# Substitutions in a minibinder against a Rhizophagus Myb/SANT-like protein

The target is a Myb/SANT-like DNA-binding domain-containing protein from Rhizophagus irregularis.

Target sequence: MAALVPFVPPPPPPFQWTINAARQLIAERRNLHQQFERIANRHHVNAWTIIANRVFAATGFAATSRQCSTKWNTLKRGYENLSRIINNNDDDILIISPNSFNRACFANMNDEFWLQTGNYY

Starting minibinder: STPKQRRKLRMIIDLEFKIAAADQNIKRLEARLKADGGKSQKDKDRVAALKKNKVKLEARLAEVEAMP

Every structure and outcome described here is a computational prediction, not a measurement.

## 1. Phe17Ile

Against the starting design, our first baseline, Phe17Ile is predicted to be severely damaging. Phe17, on the binder's first helix, lies against the target's Leu82, Ile86, Arg103 and Phe106. With isoleucine, the binder cannot be placed reliably. Hydrophobicity alone seems insufficient, perhaps because a short, branched side chain cannot cover the same surface as a flat ring.

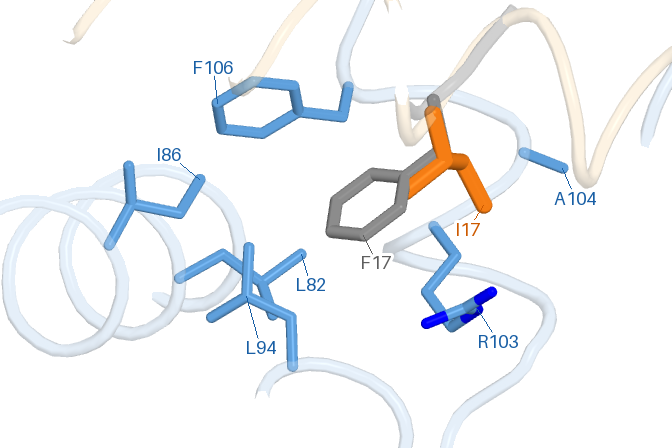
Phe17Ile laid onto the baseline pose, with the old side chain gray, the new one orange and target residues, including Leu82, Ile86, Arg103 and Phe106, blue. Each close-up shows one of several predicted models, with close polar atoms joined by dashes; the text goes by what most predictions agree on, which may be fewer bonds.

## 2. Phe17Met

Phe17Met is also predicted to be highly damaging. Methionine is flexible and could in principle adapt to the surface around target Leu82 and Phe106, yet no convincing complex forms. The rigidity and breadth of the ring probably matter.

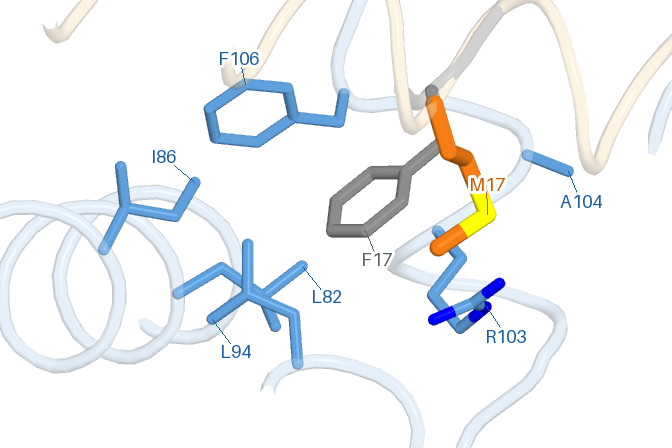
Phe17Met laid onto the baseline pose, among target Leu82, Ile86, Arg103 and Phe106.

## 3. Arg46Asp

On the second helix, Arg46Asp is predicted to be tolerated, with no real gain, so the baseline keeps arginine. Arg46 only grazes target Asp90 and Asp91. With aspartate the binder adopts a different pose, in which the new residue brushes target Asn88. Such marginal contacts may explain why reversing the charge matters so little.

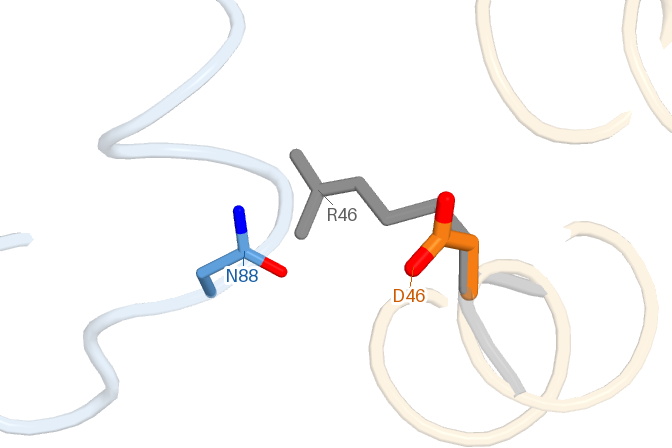
Arg46Asp near target Asn88, with the old binder laid onto the new pose.

## 4. Phe17Asp

The Phe17Asp substitution is predicted to be very damaging. The ring's contacts give way to an uncertain docking. Aspartate is small and costly to strip of water, which likely outweighs any attraction to target Arg103 in this largely nonpolar patch.

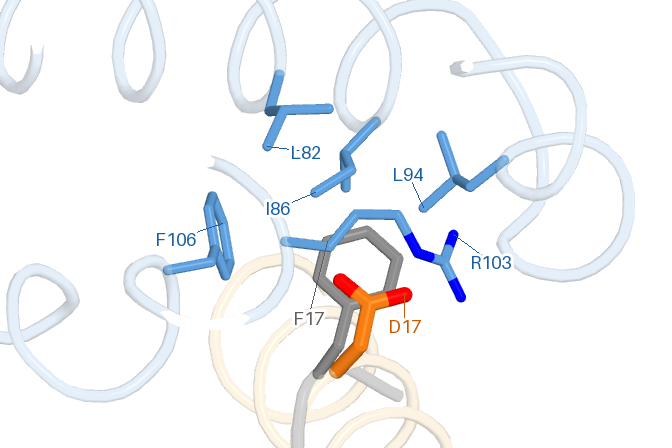
Phe17Asp overlaid on the baseline pose, beside target Leu82, Ile86, Arg103 and Phe106.

## 5. Phe17Tyr

Phe17Tyr is predicted to be severely damaging as well. Tyrosine preserves the ring, but the binder still finds no well-defined position. My inference is that the site around target Leu82 and Ile86 lacks either room or a hydrogen-bond partner for the added hydroxyl.

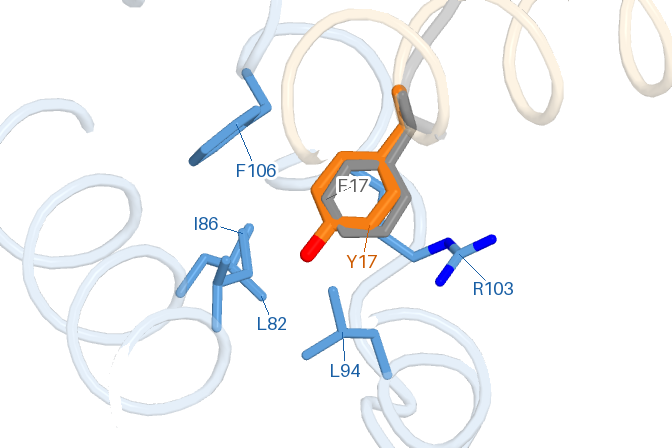
Phe17Tyr overlaid on the baseline pose, with target Leu82, Ile86, Arg103 and Phe106.

## 6. Asp23Glu

Asp23Glu is predicted to be tolerated but essentially neutral, and is not carried forward. Asp23, on the first helix, scarcely reaches target Asn110, whereas the longer glutamate hydrogen-bonds to it. The bond may only repay the cost of ordering a flexible side chain and displacing water.

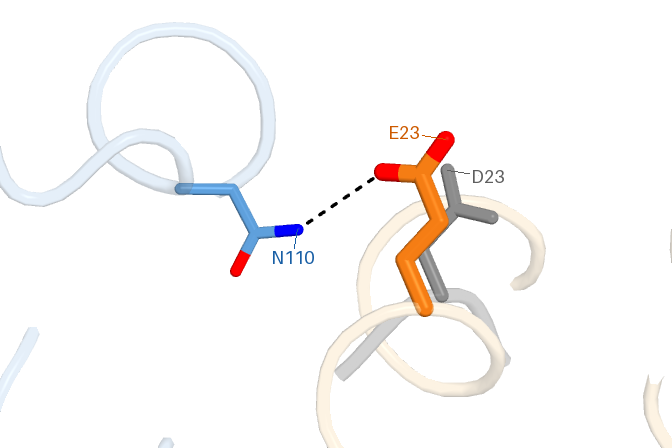
Asp23Glu beside target Asn110.

## 7. Gln24Glu

For Gln24Glu, the predicted effect is strongly damaging. Gln24, on the first helix, rests against target Ser83 and hydrogen-bonds to Tyr79, Ser83 and Asn110. With glutamate, no reliable binding mode emerges. The shape is nearly unchanged, so I suspect the cost lies in bringing a negative charge into the interface, not far from target Glu112.

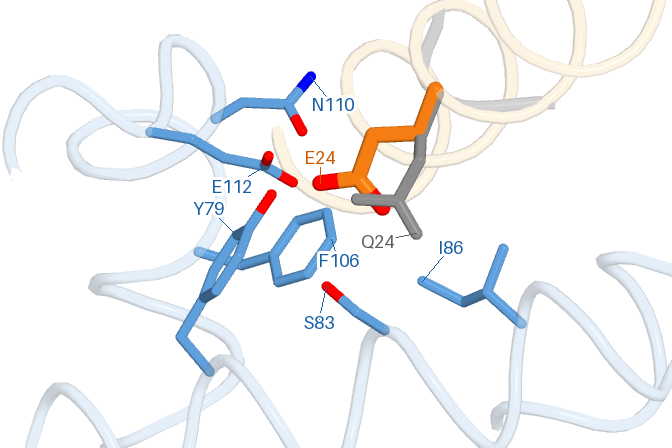
Gln24Glu laid onto the baseline pose, near target Tyr79, Ser83, Asn110 and Glu112.

## 8. Leu50Asn

Leu50Asn is predicted to be advantageous, and this variant becomes the baseline. Leu50, on the second helix, makes no consistent contact with the target, while asparagine hydrogen-bonds to target Asp91. A small amide plausibly suits this polar edge of the site better than a hydrocarbon does.

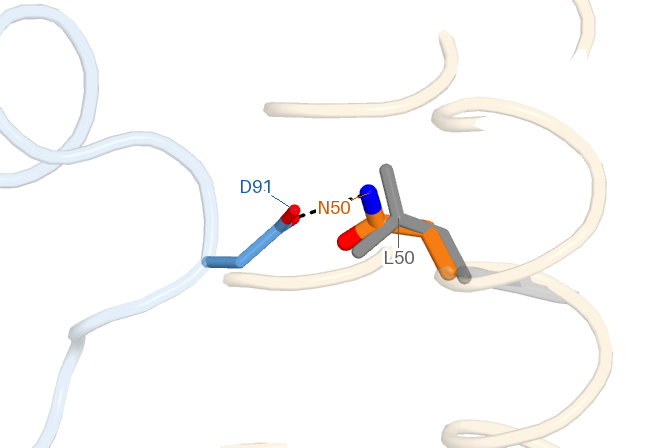
Leu50Asn beside target Asp91.

## 9. Phe17Gln

On the new baseline, Phe17Gln is predicted to be highly damaging. The binder no longer docks with any certainty. Glutamine is uncharged, but its polar amide is presumably a poor replacement for a ring lying against target Leu82, Ile86 and Phe106.

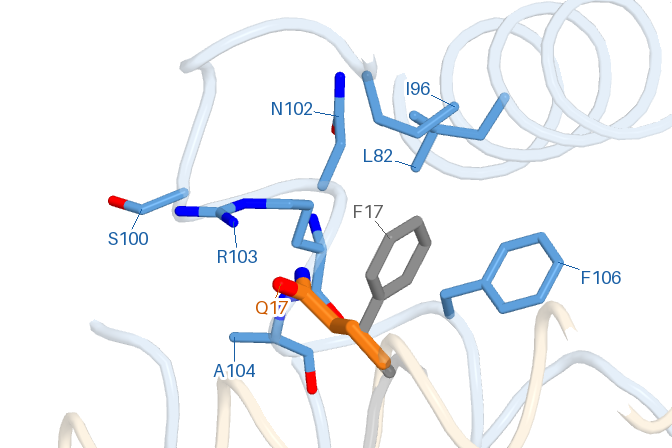
Phe17Gln laid onto the baseline pose, with target residues including Leu82, Arg103 and Phe106.

## 10. Ala20Gly

The prediction for Ala20Gly is that it is severely damaging. Ala20, a helical turn beyond Phe17, nestles against target Phe106, Ala107 and Asn110, and its backbone hydrogen-bonds to Asn110. Glycine leaves the complex poorly defined. Removing the methyl group probably sacrifices close packing and may also loosen the helix.

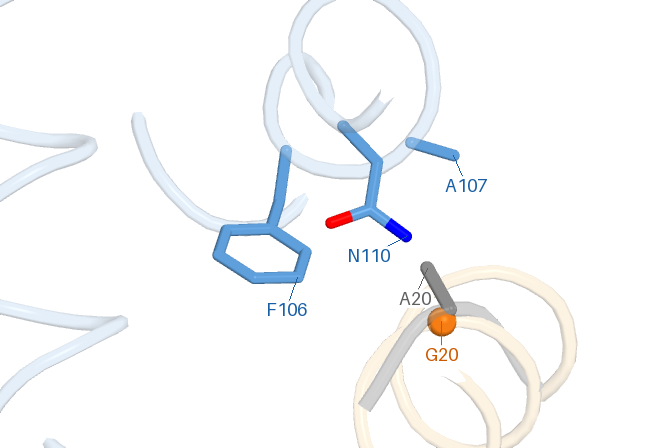
Ala20Gly overlaid on the baseline pose, facing target Phe106, Ala107 and Asn110.

## 11. Lys27Arg

Lys27Arg is predicted to be advantageous and joins Leu50Asn in the baseline. Lys27, on the first helix, only skims target Asn110. Arginine hydrogen-bonds to both the side chain and the backbone of Asn110 and forms a salt bridge with target Glu112. Its broad guanidinium group can engage several acceptors at once, which likely explains the gain. Meanwhile, the hydrogen bonds from binder Gln24 to target Asn110 and from binder Asn50 to target Asp91 disappear.

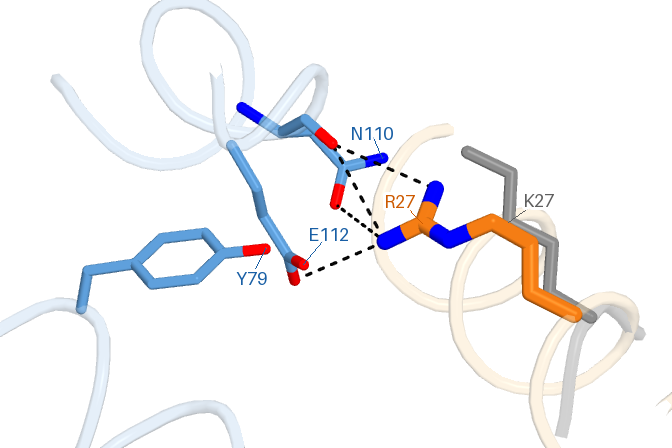
Lys27Arg with target Tyr79, Asn110 and Glu112.

## 12. Ala20Arg and Asn50Leu

Together, Ala20Arg and the reversion Asn50Leu are predicted to be very damaging, and neither is kept. The variant has no dependable placement on the target. Arginine seems too large for alanine's niche against target Phe106, Ala107 and Asn110, whereas Asn50 has no persistent contact in this baseline. That points toward position 20, though the paired substitution cannot establish it.

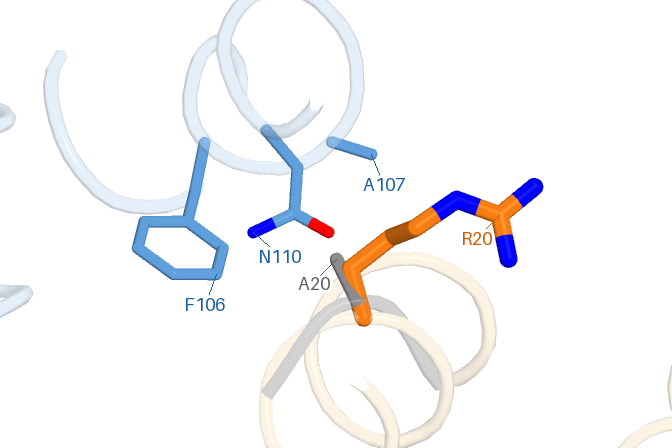
Ala20Arg with target Phe106, Ala107 and Asn110.

## 13. Gln24Leu and Arg46Tyr

Combining Gln24Leu with Arg46Tyr is predicted to be advantageous, and both enter the baseline. Position 24 gives up hydrogen bonds to target Tyr79 and Ser83, and leucine lies against Ser83 and Ile86. Arg46, which by now forms a salt bridge with target Asp90, yields to a tyrosine resting on target Asn88.

Elsewhere, binder Phe17 gains contact with target Ile93 and Leu94, and binder Asp14 with Leu94, while binder Arg28 lets go of target Asn87. Broader nonpolar packing may outweigh the lost polar interactions, but neither substitution can be credited alone.

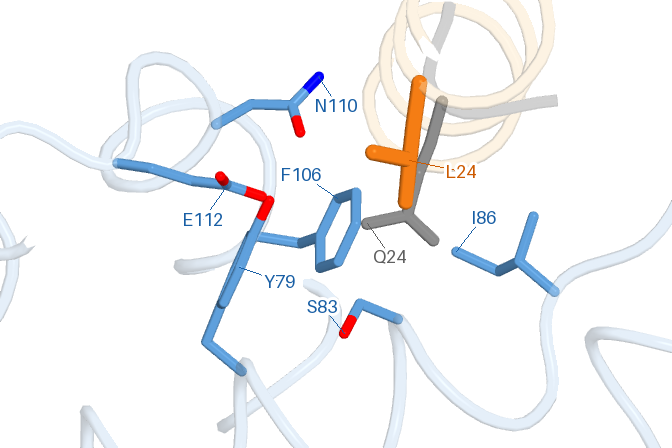
Gln24Leu among target residues including Tyr79, Ser83 and Ile86.

## 14. Ala20Met

Ala20Met is predicted to be strongly damaging. The binder shifts to a different pose, where methionine has no lasting contact with the target. The snug fit against target Phe106, Ala107 and Asn110 apparently cannot accommodate a long side chain, even a nonpolar one.

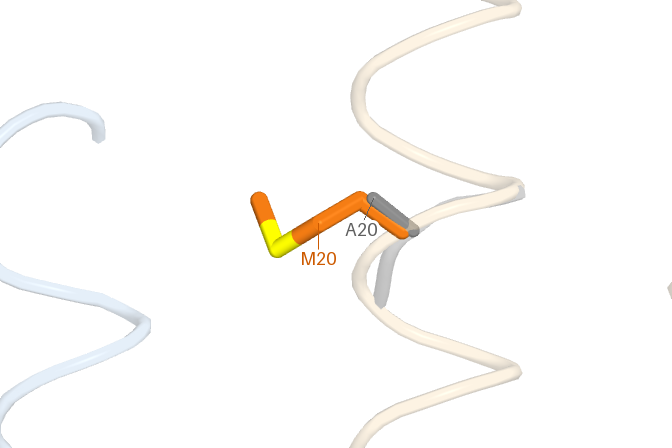
Ala20Met with the old binder laid onto the new pose and no target residue near enough to draw.

## 15. Ala20Pro

Ala20Pro, too, is predicted to be severely damaging. Proline retains alanine's contacts, including the backbone hydrogen bond to target Asn110, so the local contacts do not explain the result. Farther away, binder Asp14 loses target Leu94, Phe17 loses target Ile93, and Asn50 loses the hydrogen bond it makes to target Asn88 in this baseline. Proline lacks a backbone NH and may distort the helix enough to disturb them.

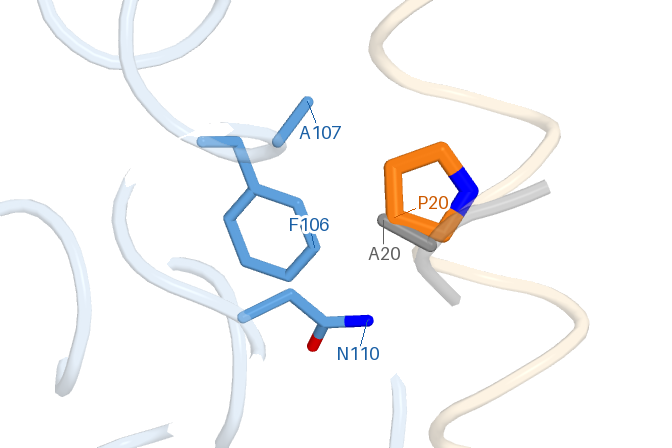
Ala20Pro against target Phe106, Ala107 and Asn110.

## 16. Asn25Met

The Asn25Met variant is predicted to be damaging and is set aside. Asn25, on the first helix, sits against target Asn88, whereas methionine contacts target Ile86. Binder Arg28 gains a salt bridge with target Glu112, but Phe17 separates from target Ile93 and Leu94, and Asp14 from Leu94. The new interactions seem to be worth less than the packing lost around Phe17.

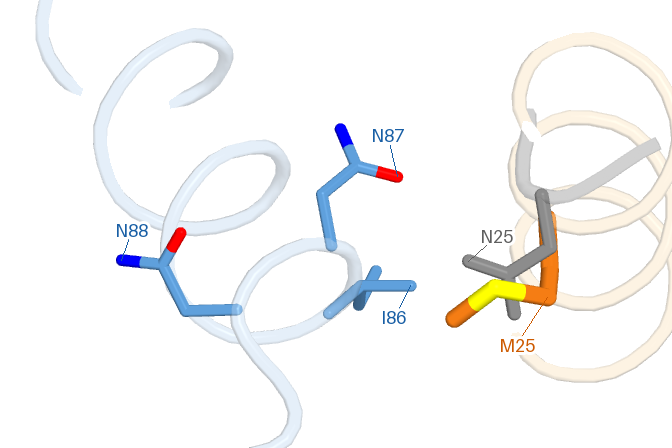
Asn25Met beside target Ile86, Asn87 and Asn88.

## 17. Arg27Glu

Reversing the charge with Arg27Glu is predicted to be highly damaging. No trustworthy arrangement of the two chains remains. Glutamate cannot donate the hydrogen bonds that arginine gives target Asn110, and it probably repels target Glu112, the former salt-bridge partner.

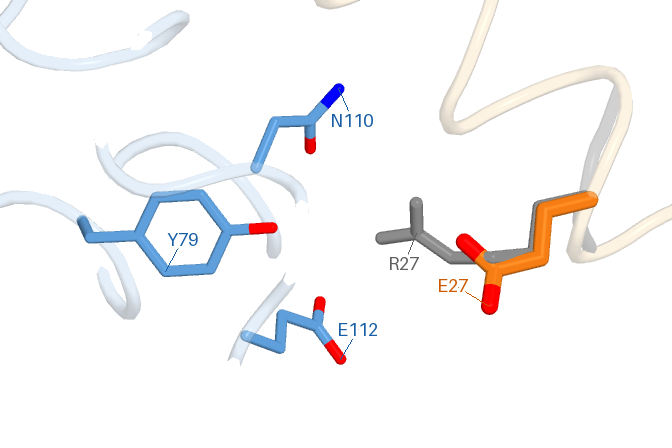
Arg27Glu laid onto the baseline pose, near target Tyr79, Asn110 and Glu112.

## 18. Glu16Asp and Tyr46Phe

As a pair, Glu16Asp and Tyr46Phe are predicted to be damaging, leaving the baseline unchanged. Glu16, on the first helix, forms a salt bridge with target Arg23, which the shorter aspartate exchanges for a glancing contact with target Ala107. Phe46 loses tyrosine's packing against target Asn88 and merely brushes Asn89. The shorter reach, the missing hydroxyl or both could be responsible.

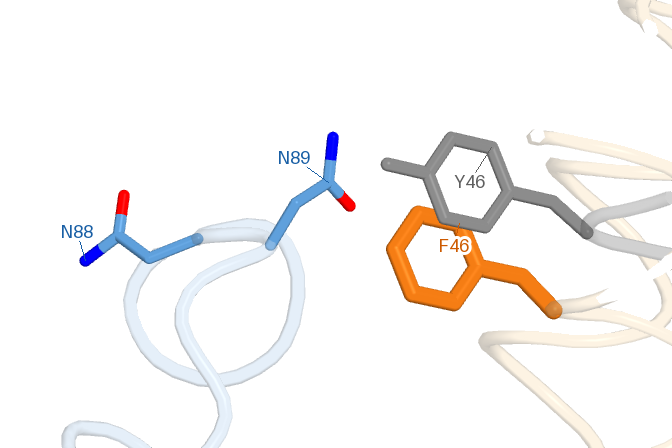
Tyr46Phe near target Asn88 and Asn89.

## What the target asks of a binder

The best design is variant 13, which carries Gln24Leu, Lys27Arg, Arg46Tyr and Leu50Asn. It is predicted to be far better than the starting design, and its interface is modelled with confidence.

Final sequence: STPKQRRKLRMIIDLEFKIAAADLNIRRLEARLKADGGKSQKDKDYVAANKKNKVKLEARLAEVEAMP

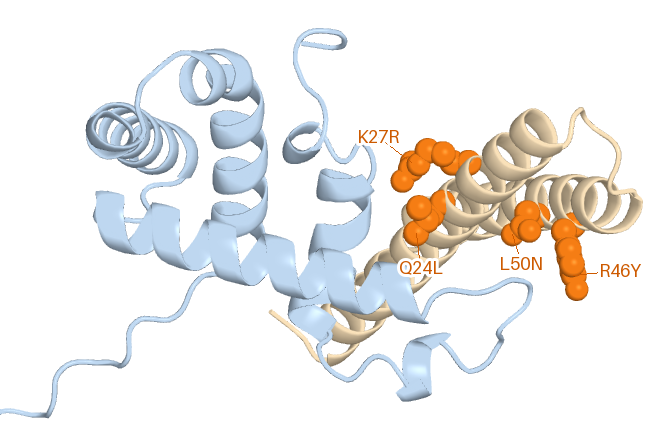
The whole final complex, with the target pale blue, the binder pale orange and the side chains that differ from the start as orange spheres.

The predictions favor an interface carried by the binder's first helix, with a closely fitted nonpolar center. Position 17 calls for phenylalanine, which meets target Leu82, Ile86, Ile93, Leu94, Arg103 and Phe106. Position 20 calls for alanine, small and helix-friendly, against target Phe106, Ala107 and Asn110. Binder Ile13, Ala21 and Leu24 extend that surface, although Leu24 is tested only alongside Tyr46.

Around this center, the predictions favor complementary charges with enough reach. The clearest case is arginine at 27, facing target Asn110 and Glu112. Binder Glu16 and Asp14 pair with target Arg23 and Arg103, respectively, but their individual contributions are not isolated. Neutral polar residues appear to suit the edge at target Asn88, where binder Asn25, Tyr46 and Asn50 gather.

The predictions argue against aliphatic, polar or hydroxyl-bearing replacements at 17, against glycine, proline or bulk at 20, and against negative charge at 24 or 27. They also suggest that a new peripheral contact is a poor bargain if it comes at the expense of packing around Phe17.